# A nanobody against a helical face of a DUF6966 protein

A lone tryptophan marks one end of a largely helical binding site on the target, a DUF6966 domain-containing protein from Flavobacteriaceae. The binder is a nanobody of 121 residues. All structures and binding effects described here come from computation, not from measurement.

Target sequence: MKQILQDILEILKTVGERQWIPVFENFILGMEISKSKELKKNIRMIYGGVGSFNDLVLYQNGQLCHKENTMLDELRRKLFKRITE

Starting nanobody: DVQLQESGGGSVQAGGSLTLSCTASGLISGRYFMGWYRQAPGKERELIATITDDGAAFYKDSVQGRFIITRDNTGDNTKSTVTLQMNRLKPEDTAVYYCNTIILARGTQTWGQGTRVTVSS

Structure prediction before any mutation:
């Protein structure tokens, strides 16, 4: 799970998506002392409706980031599987 | 809307202690984190301590055992005060410290203006 979170954070940093960087920095910090159940509960909160992490589409300088969005879609799916078992 | 007021900071000799305080006001609903980032000259801003709305605290290795983050919601549920007790300070702790809140559902963040901490050798 930690590697998935780190891979997501790296994509966000690469494209300059500032809204979600602090969220994933906090999740990764929580992994180091982690009570896995509470961390999964917090991560599940970002898989909601409109405006949530699950709704995020990556742009850089107004241009759609095709490669990074494909990578994010796969990581987002893997993360959801891990937090739902 | 969440508003942050930071206090504390200043100059201290190595080995000394300082306390930072951050009060978030406005109606905070849902799950949220409060915490501190710091930015040393010429370096990227880094997350060093965080506390959840239910009181779990997490620390970066470089401050673990020296810094203590606590939260107090006494009196008014629309306010949350977070305190960072910084002990055994080192010159490498010299930085501007930023309080931050994150509301998880939308990734909504609010940042303080920053508080300078200087640790002399």

Numbering is sequential along each chain and follows no antibody scheme. Each trial makes replacements in the working design, the best nanobody so far, and is compared with it.

## CDR3 and the flanking loops

The first trial changes aspartate 54 to glutamate in CDR2 and leucine 104 to valine in CDR3, and predicted binding is about the same. Glu54 packs against the target's Glu38 but still places like charges together. The shorter Val104 keeps the target's Phe27 while losing Asn42 and Met45. Neither replacement is retained.

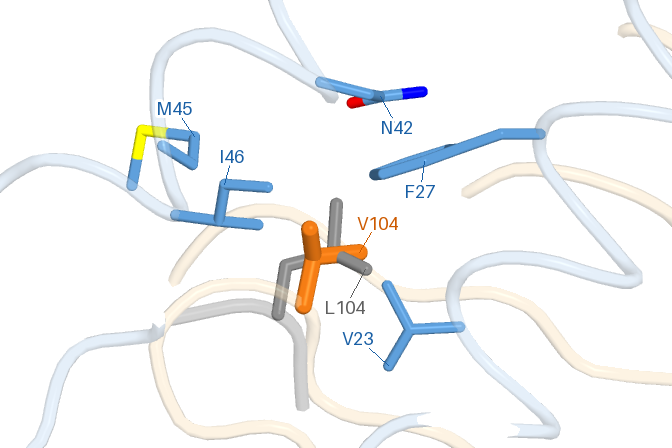
Leucine 104 to valine beside the target's Phe27, Asn42 and Met45, with the old side chain gray, the new one orange and target residues blue. Each close-up shows one of several predicted models, with close polar atoms joined by dashes; the discussion ignores those that don't recur across predictions.

With phenylalanine 58 to tyrosine in CDR2, plus leucine 104 to histidine and arginine 106 to methionine in CDR3, the nanobody is predicted to bind much more weakly. Tyr58 adds a hydrogen bond to the target's Ser34, but the more polar His104 trades Phe27 for Val23, and Met106 loses arginine's hydrogen bond to the Val50 backbone. Either CDR3 replacement could outweigh the gain.

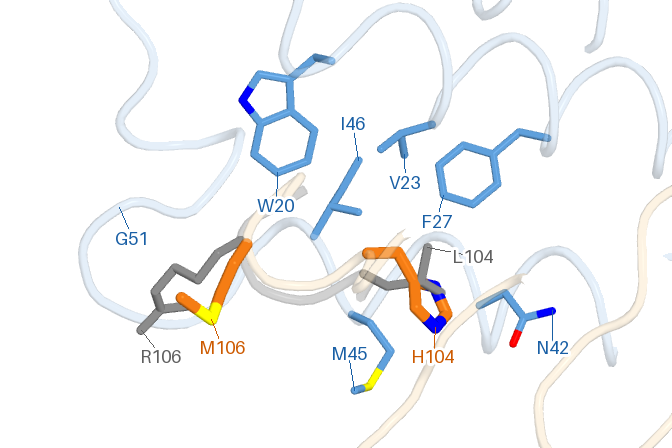
Leucine 104 to histidine and arginine 106 to methionine near the target's Val23, Phe27 and Gly51.

Changing arginine 31 to phenylalanine in CDR1 and glutamine 109 to tyrosine in CDR3 is predicted to weaken binding. Phe31 removes a positive charge near the target's Lys41 but gives up a hydrogen bond to Asn42. Tyr109 packs on the target's Gln19 instead of bonding to its backbone, so both positions exchange polar contact for bulk.

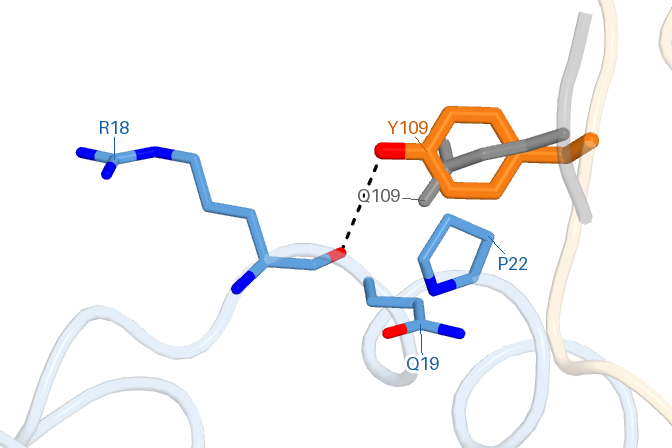
Glutamine 109 to tyrosine with the target's Arg18, Gln19 and Pro22.

Alanine 56 to valine, in CDR2, is predicted to strengthen binding and enters the working design. Alanine has no consistent target contact, and valine only grazes the target's Glu38, so the contacts leave the gain largely unexplained.

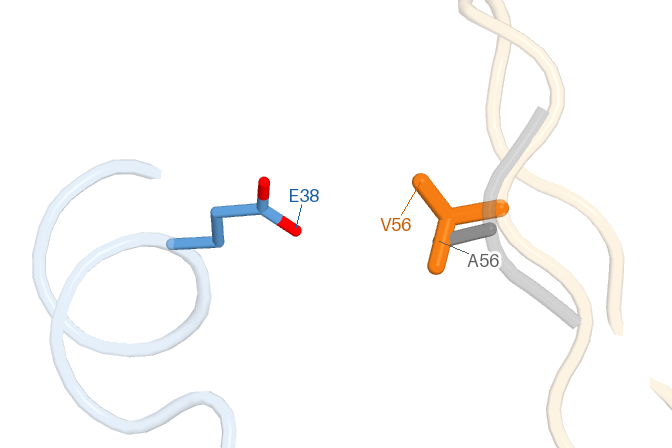
Alanine 56 to valine beside the target's Glu38.

Leucine 104 to isoleucine leaves predicted binding essentially unchanged. In the current model leucine rests on the target's Asn42 and Met45, whereas isoleucine rests on Phe27 and Asn42. This patch seems to accept either aliphatic shape, and leucine stays.

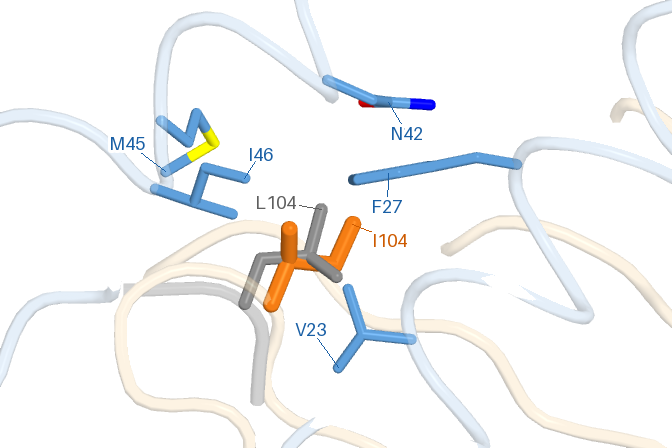
Leucine 104 to isoleucine among the target's Phe27, Asn42 and Met45.

A CDR3 variant with glycine 107 to alanine and glutamine 109 to asparagine is predicted to bind more tightly. Where glycine only brushes the target, alanine packs against Gln19 and Trp20. Asn109 loses the bond to the target's Arg18 backbone but keeps the one to Gln19 and still rests on Pro22. The added methyl may fill a small gap, although the two effects are not separated. Both replacements are carried forward.

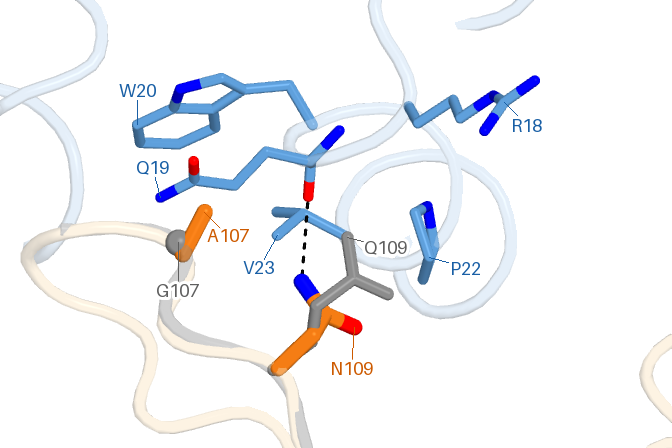
Glycine 107 to alanine and glutamine 109 to asparagine near the target's Gln19, Trp20 and Pro22.

## The central helical face and its margins

Phenylalanine 33 to histidine in CDR1, combined with isoleucine 102 to leucine and alanine 105 to valine in CDR3, is predicted to weaken binding greatly. His33 hydrogen-bonds to the target's Asn42 but no longer packs on Asn26 and Phe27. Leu102 shifts from the target's Pro22 toward Asn26, and Val105 presses on Met45. Lost nonpolar packing across the helix is a plausible cause.

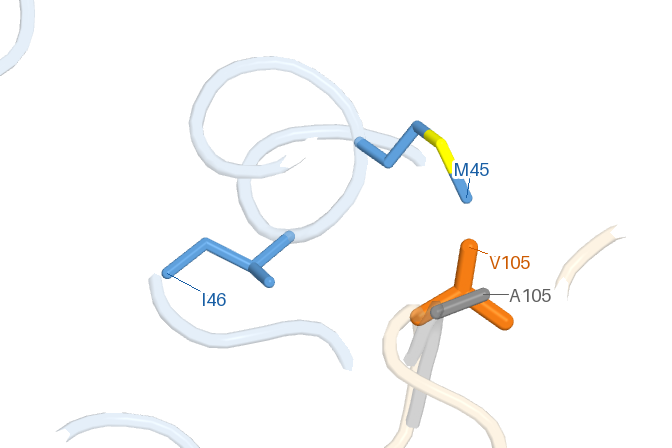
Alanine 105 to valine next to the target's Met45 and Ile46.

Made alone, arginine 31 to phenylalanine gives a design predicted to bind more weakly. Arginine's hydrogen bond to the target's Asn42 and its packing on Met45 disappear, and the ring finds no lasting partner. In this setting, relieving the repulsion from Lys41 apparently does not compensate.

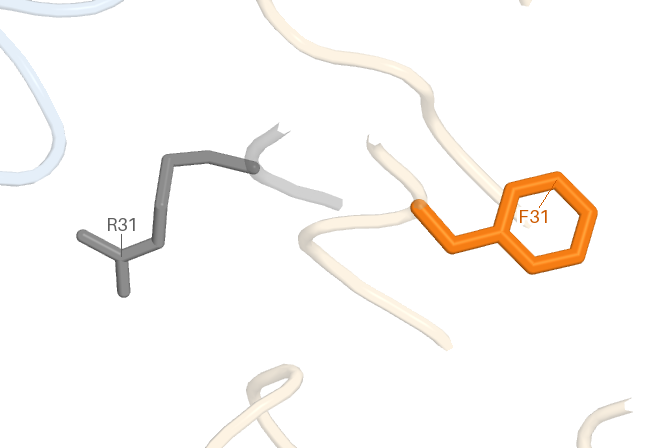
Arginine 31 to phenylalanine, with the old binder laid onto the new pose and no target residue close enough to draw.

Predicted binding hardly changes with threonine 108 to glutamate. Neither side chain at this CDR3 position holds a contact with the target, so the added charge has no evident partner. Threonine is kept.

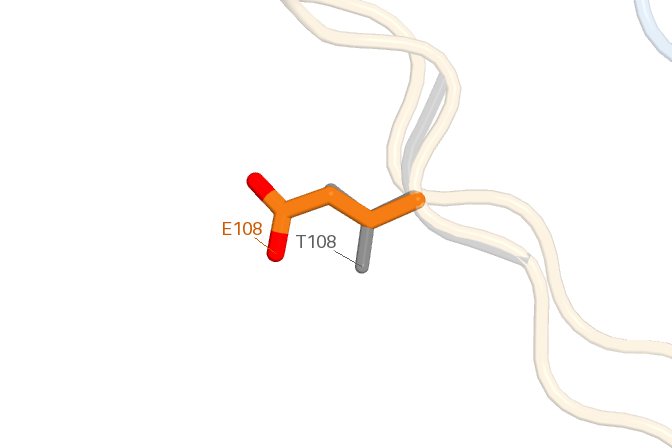
Threonine 108 to glutamate, with no target residue close enough to draw.

The next trial combines phenylalanine 58 to isoleucine, isoleucine 102 to proline and alanine 107 to glutamine, and the nanobody is predicted to bind far more weakly. No reliable pose emerges, so the new contacts are unknown. The original residues cover the target's Leu29, Gly30 and Ile33, its Pro22 and Val23, and its Gln19 and Trp20, respectively. Proline may also distort CDR3 by restricting its backbone.

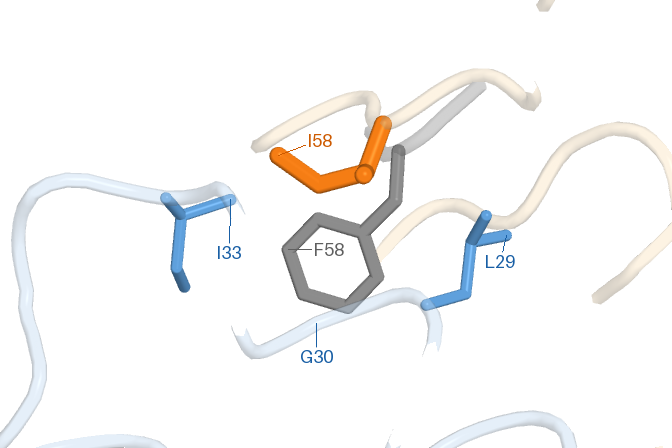
Phenylalanine 58 to isoleucine, laid onto the earlier design's pose beside the target's Leu29, Gly30 and Ile33.

Arginine 31 to phenylalanine, now accompanied by aspartate 53 to serine and glycine 55 to asparagine in CDR2, is predicted to strengthen binding. Here Phe31 packs on the target's Asn42 and Met45, and the binder's Leu104 gains Val23 and Phe27. Positions 53 and 55 make no persistent target contact before or after. Since Phe31 alone is unfavorable in the same background, one or both CDR2 replacements seem to help indirectly, perhaps by reshaping the loops. All three join the working design.

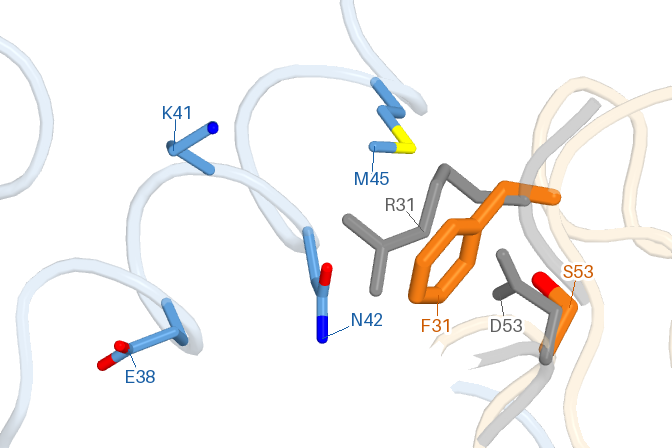
Arginine 31 to phenylalanine and aspartate 53 to serine near the target's Glu38, Lys41, Asn42 and Met45.

## The surfaces around target Pro22 and Leu29

Much weaker binding is predicted for tyrosine 59 to arginine in CDR2 together with asparagine 100 to tyrosine and isoleucine 102 to arginine in CDR3. The complex cannot be placed with confidence. Tyr59 and Asn100 only skim the target, but Ile102 lies on its Pro22 and Val23, a nonpolar surface likely to suit a long, charged side chain poorly.

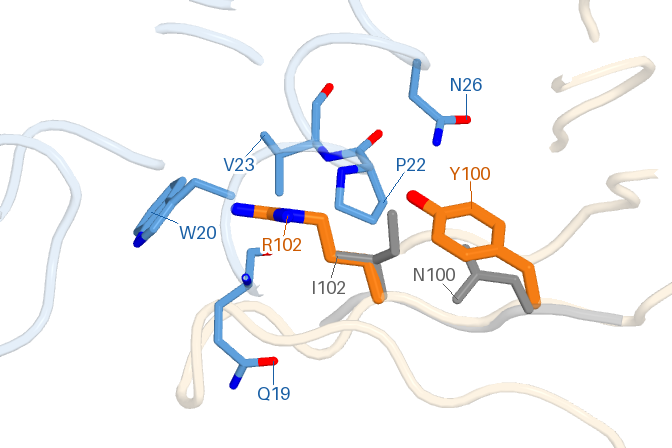
Isoleucine 102 to arginine and asparagine 100 to tyrosine, laid onto the earlier design's pose near the target's Pro22 and Val23.

Tyrosine 59 to histidine makes no appreciable difference to predicted binding. Tyrosine grazes the target's Leu29, and histidine grazes Leu29 and Ile33, consistent with a peripheral position. Tyrosine remains.

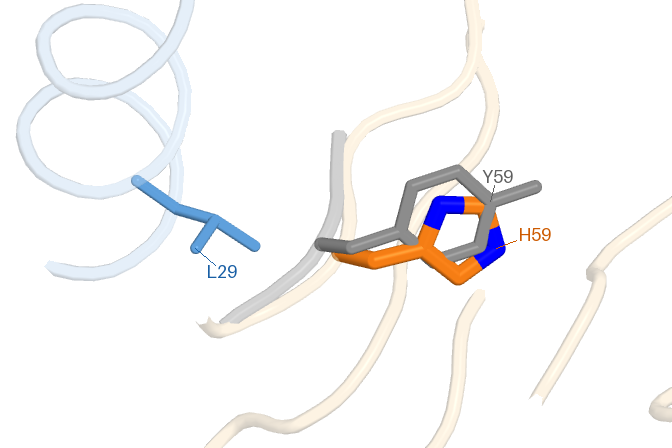
Tyrosine 59 to histidine beside the target's Leu29.

## CDR3 along the groove between the helices

Changing leucine 104 to phenylalanine and alanine 105 to leucine is predicted to weaken binding substantially. Leu104 by now reaches the target's Val23, Phe27, Asn42, Met45 and Ile46, but the larger ring loses Val23 and Ile46. Leu105 makes only glancing contacts despite its size. Framework packing on the target's Glu25 and Pro22 also disappears, suggesting that the added bulk unseats the nanobody.

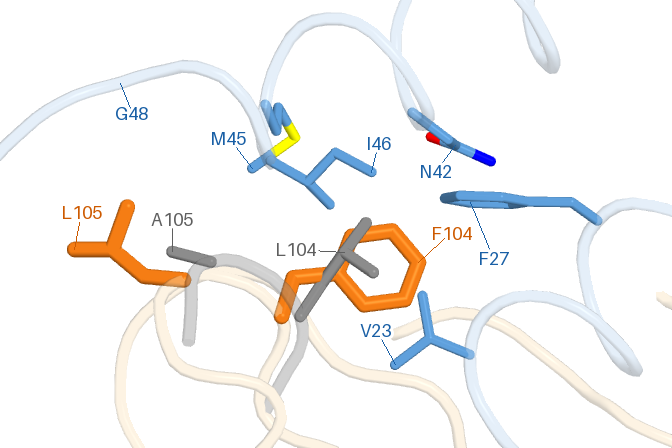
Leucine 104 to phenylalanine and alanine 105 to leucine near the target's Val23, Phe27, Met45 and Ile46.

A design with phenylalanine 31 to tryptophan, phenylalanine 58 to leucine and alanine 107 to glutamate is predicted to bind much more weakly. Trp31 and Leu58 keep their predecessors' partners. Glu107 gains hydrogen bonds to the target's Gln19 and the Ser52 backbone, but the binder's Arg106 loses Val50 and Gly51. The glutamate may displace its neighbor.

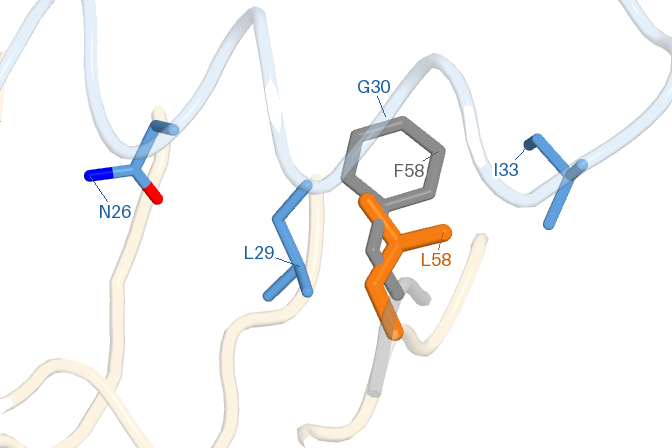
Phenylalanine 58 to leucine against the target's Leu29, Gly30 and Ile33.

Isoleucine 102 to tyrosine with alanine 107 to valine is predicted to weaken binding sharply. Tyr102 leaves the target's Pro22 and bonds to the Gln19 backbone, while Val107 retains alanine's partners. The binder's Leu104 loses Phe27 and Asn42, and Arg106 loses its bond to Val50, as though the larger residues shift the whole loop.

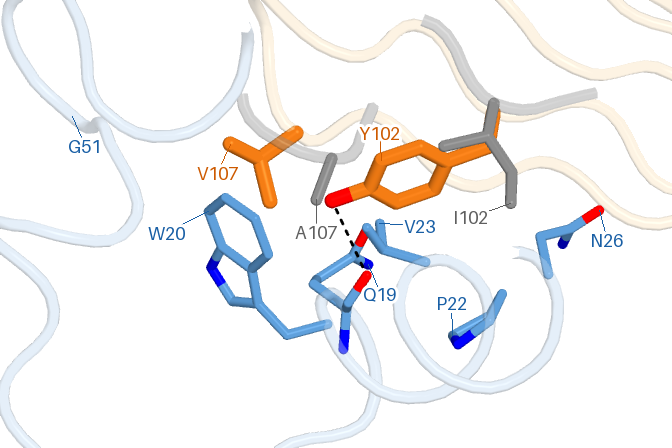
Isoleucine 102 to tyrosine and alanine 107 to valine near the target's Gln19, Trp20, Pro22 and Val23.

When phenylalanine 58 to isoleucine accompanies isoleucine 102 to glutamate and leucine 104 to isoleucine, the nanobody is predicted to bind far more weakly. Both new isoleucines preserve the old contacts, but Glu102 and the binder's Asn109 lose the target's Pro22. A carboxylate against nonpolar Val23 is the likeliest liability, though the smaller residue at 58 may contribute.

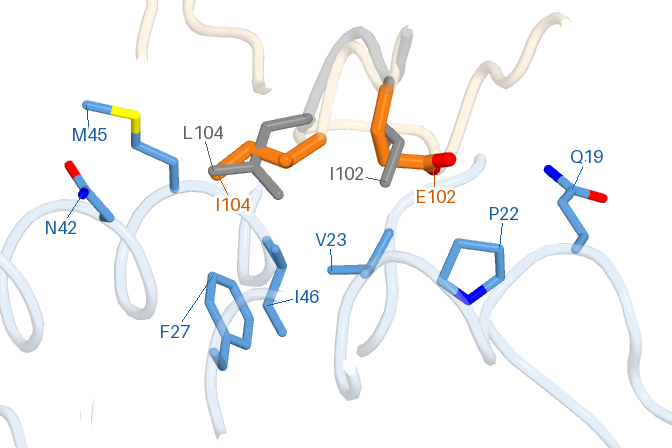
Leucine 104 to isoleucine and isoleucine 102 to glutamate among the target's Pro22, Val23, Phe27 and Met45.

Asparagine 100 to aspartate with arginine 106 to glutamine is predicted to weaken binding considerably. Gln106 keeps the target's Val50 and Gly51, and the binder's Asp54 even gains a salt bridge to Lys41. However, Asp100 and the framework's Trp111 lose touch with the target's Pro22, and Asn109 loses its bond to Gln19. The cost may lie in loosening this edge or in making CDR3 more negative.

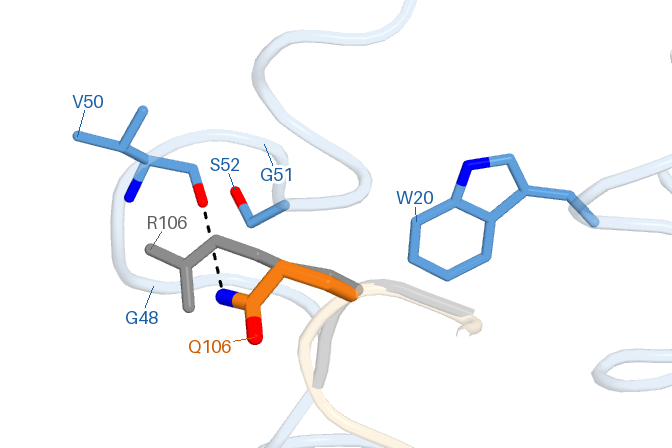
Arginine 106 to glutamine beside the target's Trp20, Val50, Gly51 and Ser52.

## What the target asks of a binder

The best design carries Phe31, Ser53, Asn55, Val56, Ala107 and Asn109. It is predicted to bind much more tightly than the starting nanobody, with a confidently modelled interface.

Final nanobody: DVQLQESGGGSVQAGGSLTLSCTASGLISGFYFMGWYRQAPGKERELIATITSDNVAFYKDSVQGRFIITRDNTGDNTKSTVTLQMNRLKPEDTAVYYCNTIILARATNTWGQGTRVTVSS

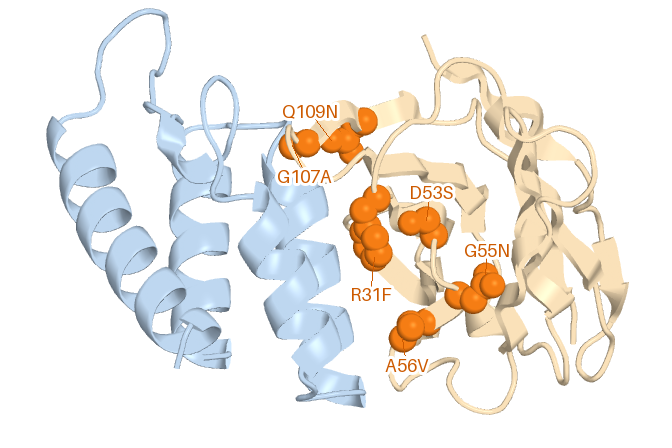
The whole final complex, with the target pale blue, the binder pale orange and side chains that differ from the start as orange spheres.

The predictions favor compact aliphatic side chains at the center of CDR3: isoleucine at 102 on the target's Pro22 and Val23, and leucine or isoleucine at 104 by Phe27 and Asn42. Small residues suit 105 and 107, with Ala107 against the target's Trp20. The binder's Arg106 and Asn109 supply hydrogen bonds to the target backbone at Val50 and Gln19.

Aromatic residues flank this core, with the binder's Phe33 on Asn26 and Phe27 and its Phe58 on Leu29, Gly30 and Ile33. Phe31 is favored only alongside the CDR2 replacements. The binder's Tyr37 and Thr50 hydrogen-bond to the target's Glu25 and Asn26, supported by packing from framework residues Leu47 and Trp111, although none of these is varied.

The predictions disfavor charge at 102, added bulk at 102, 104, 105 or 107, and loss of Arg106 or of the rings at 33 and 58. These cautions rest on combined replacements, so individual costs remain uncertain.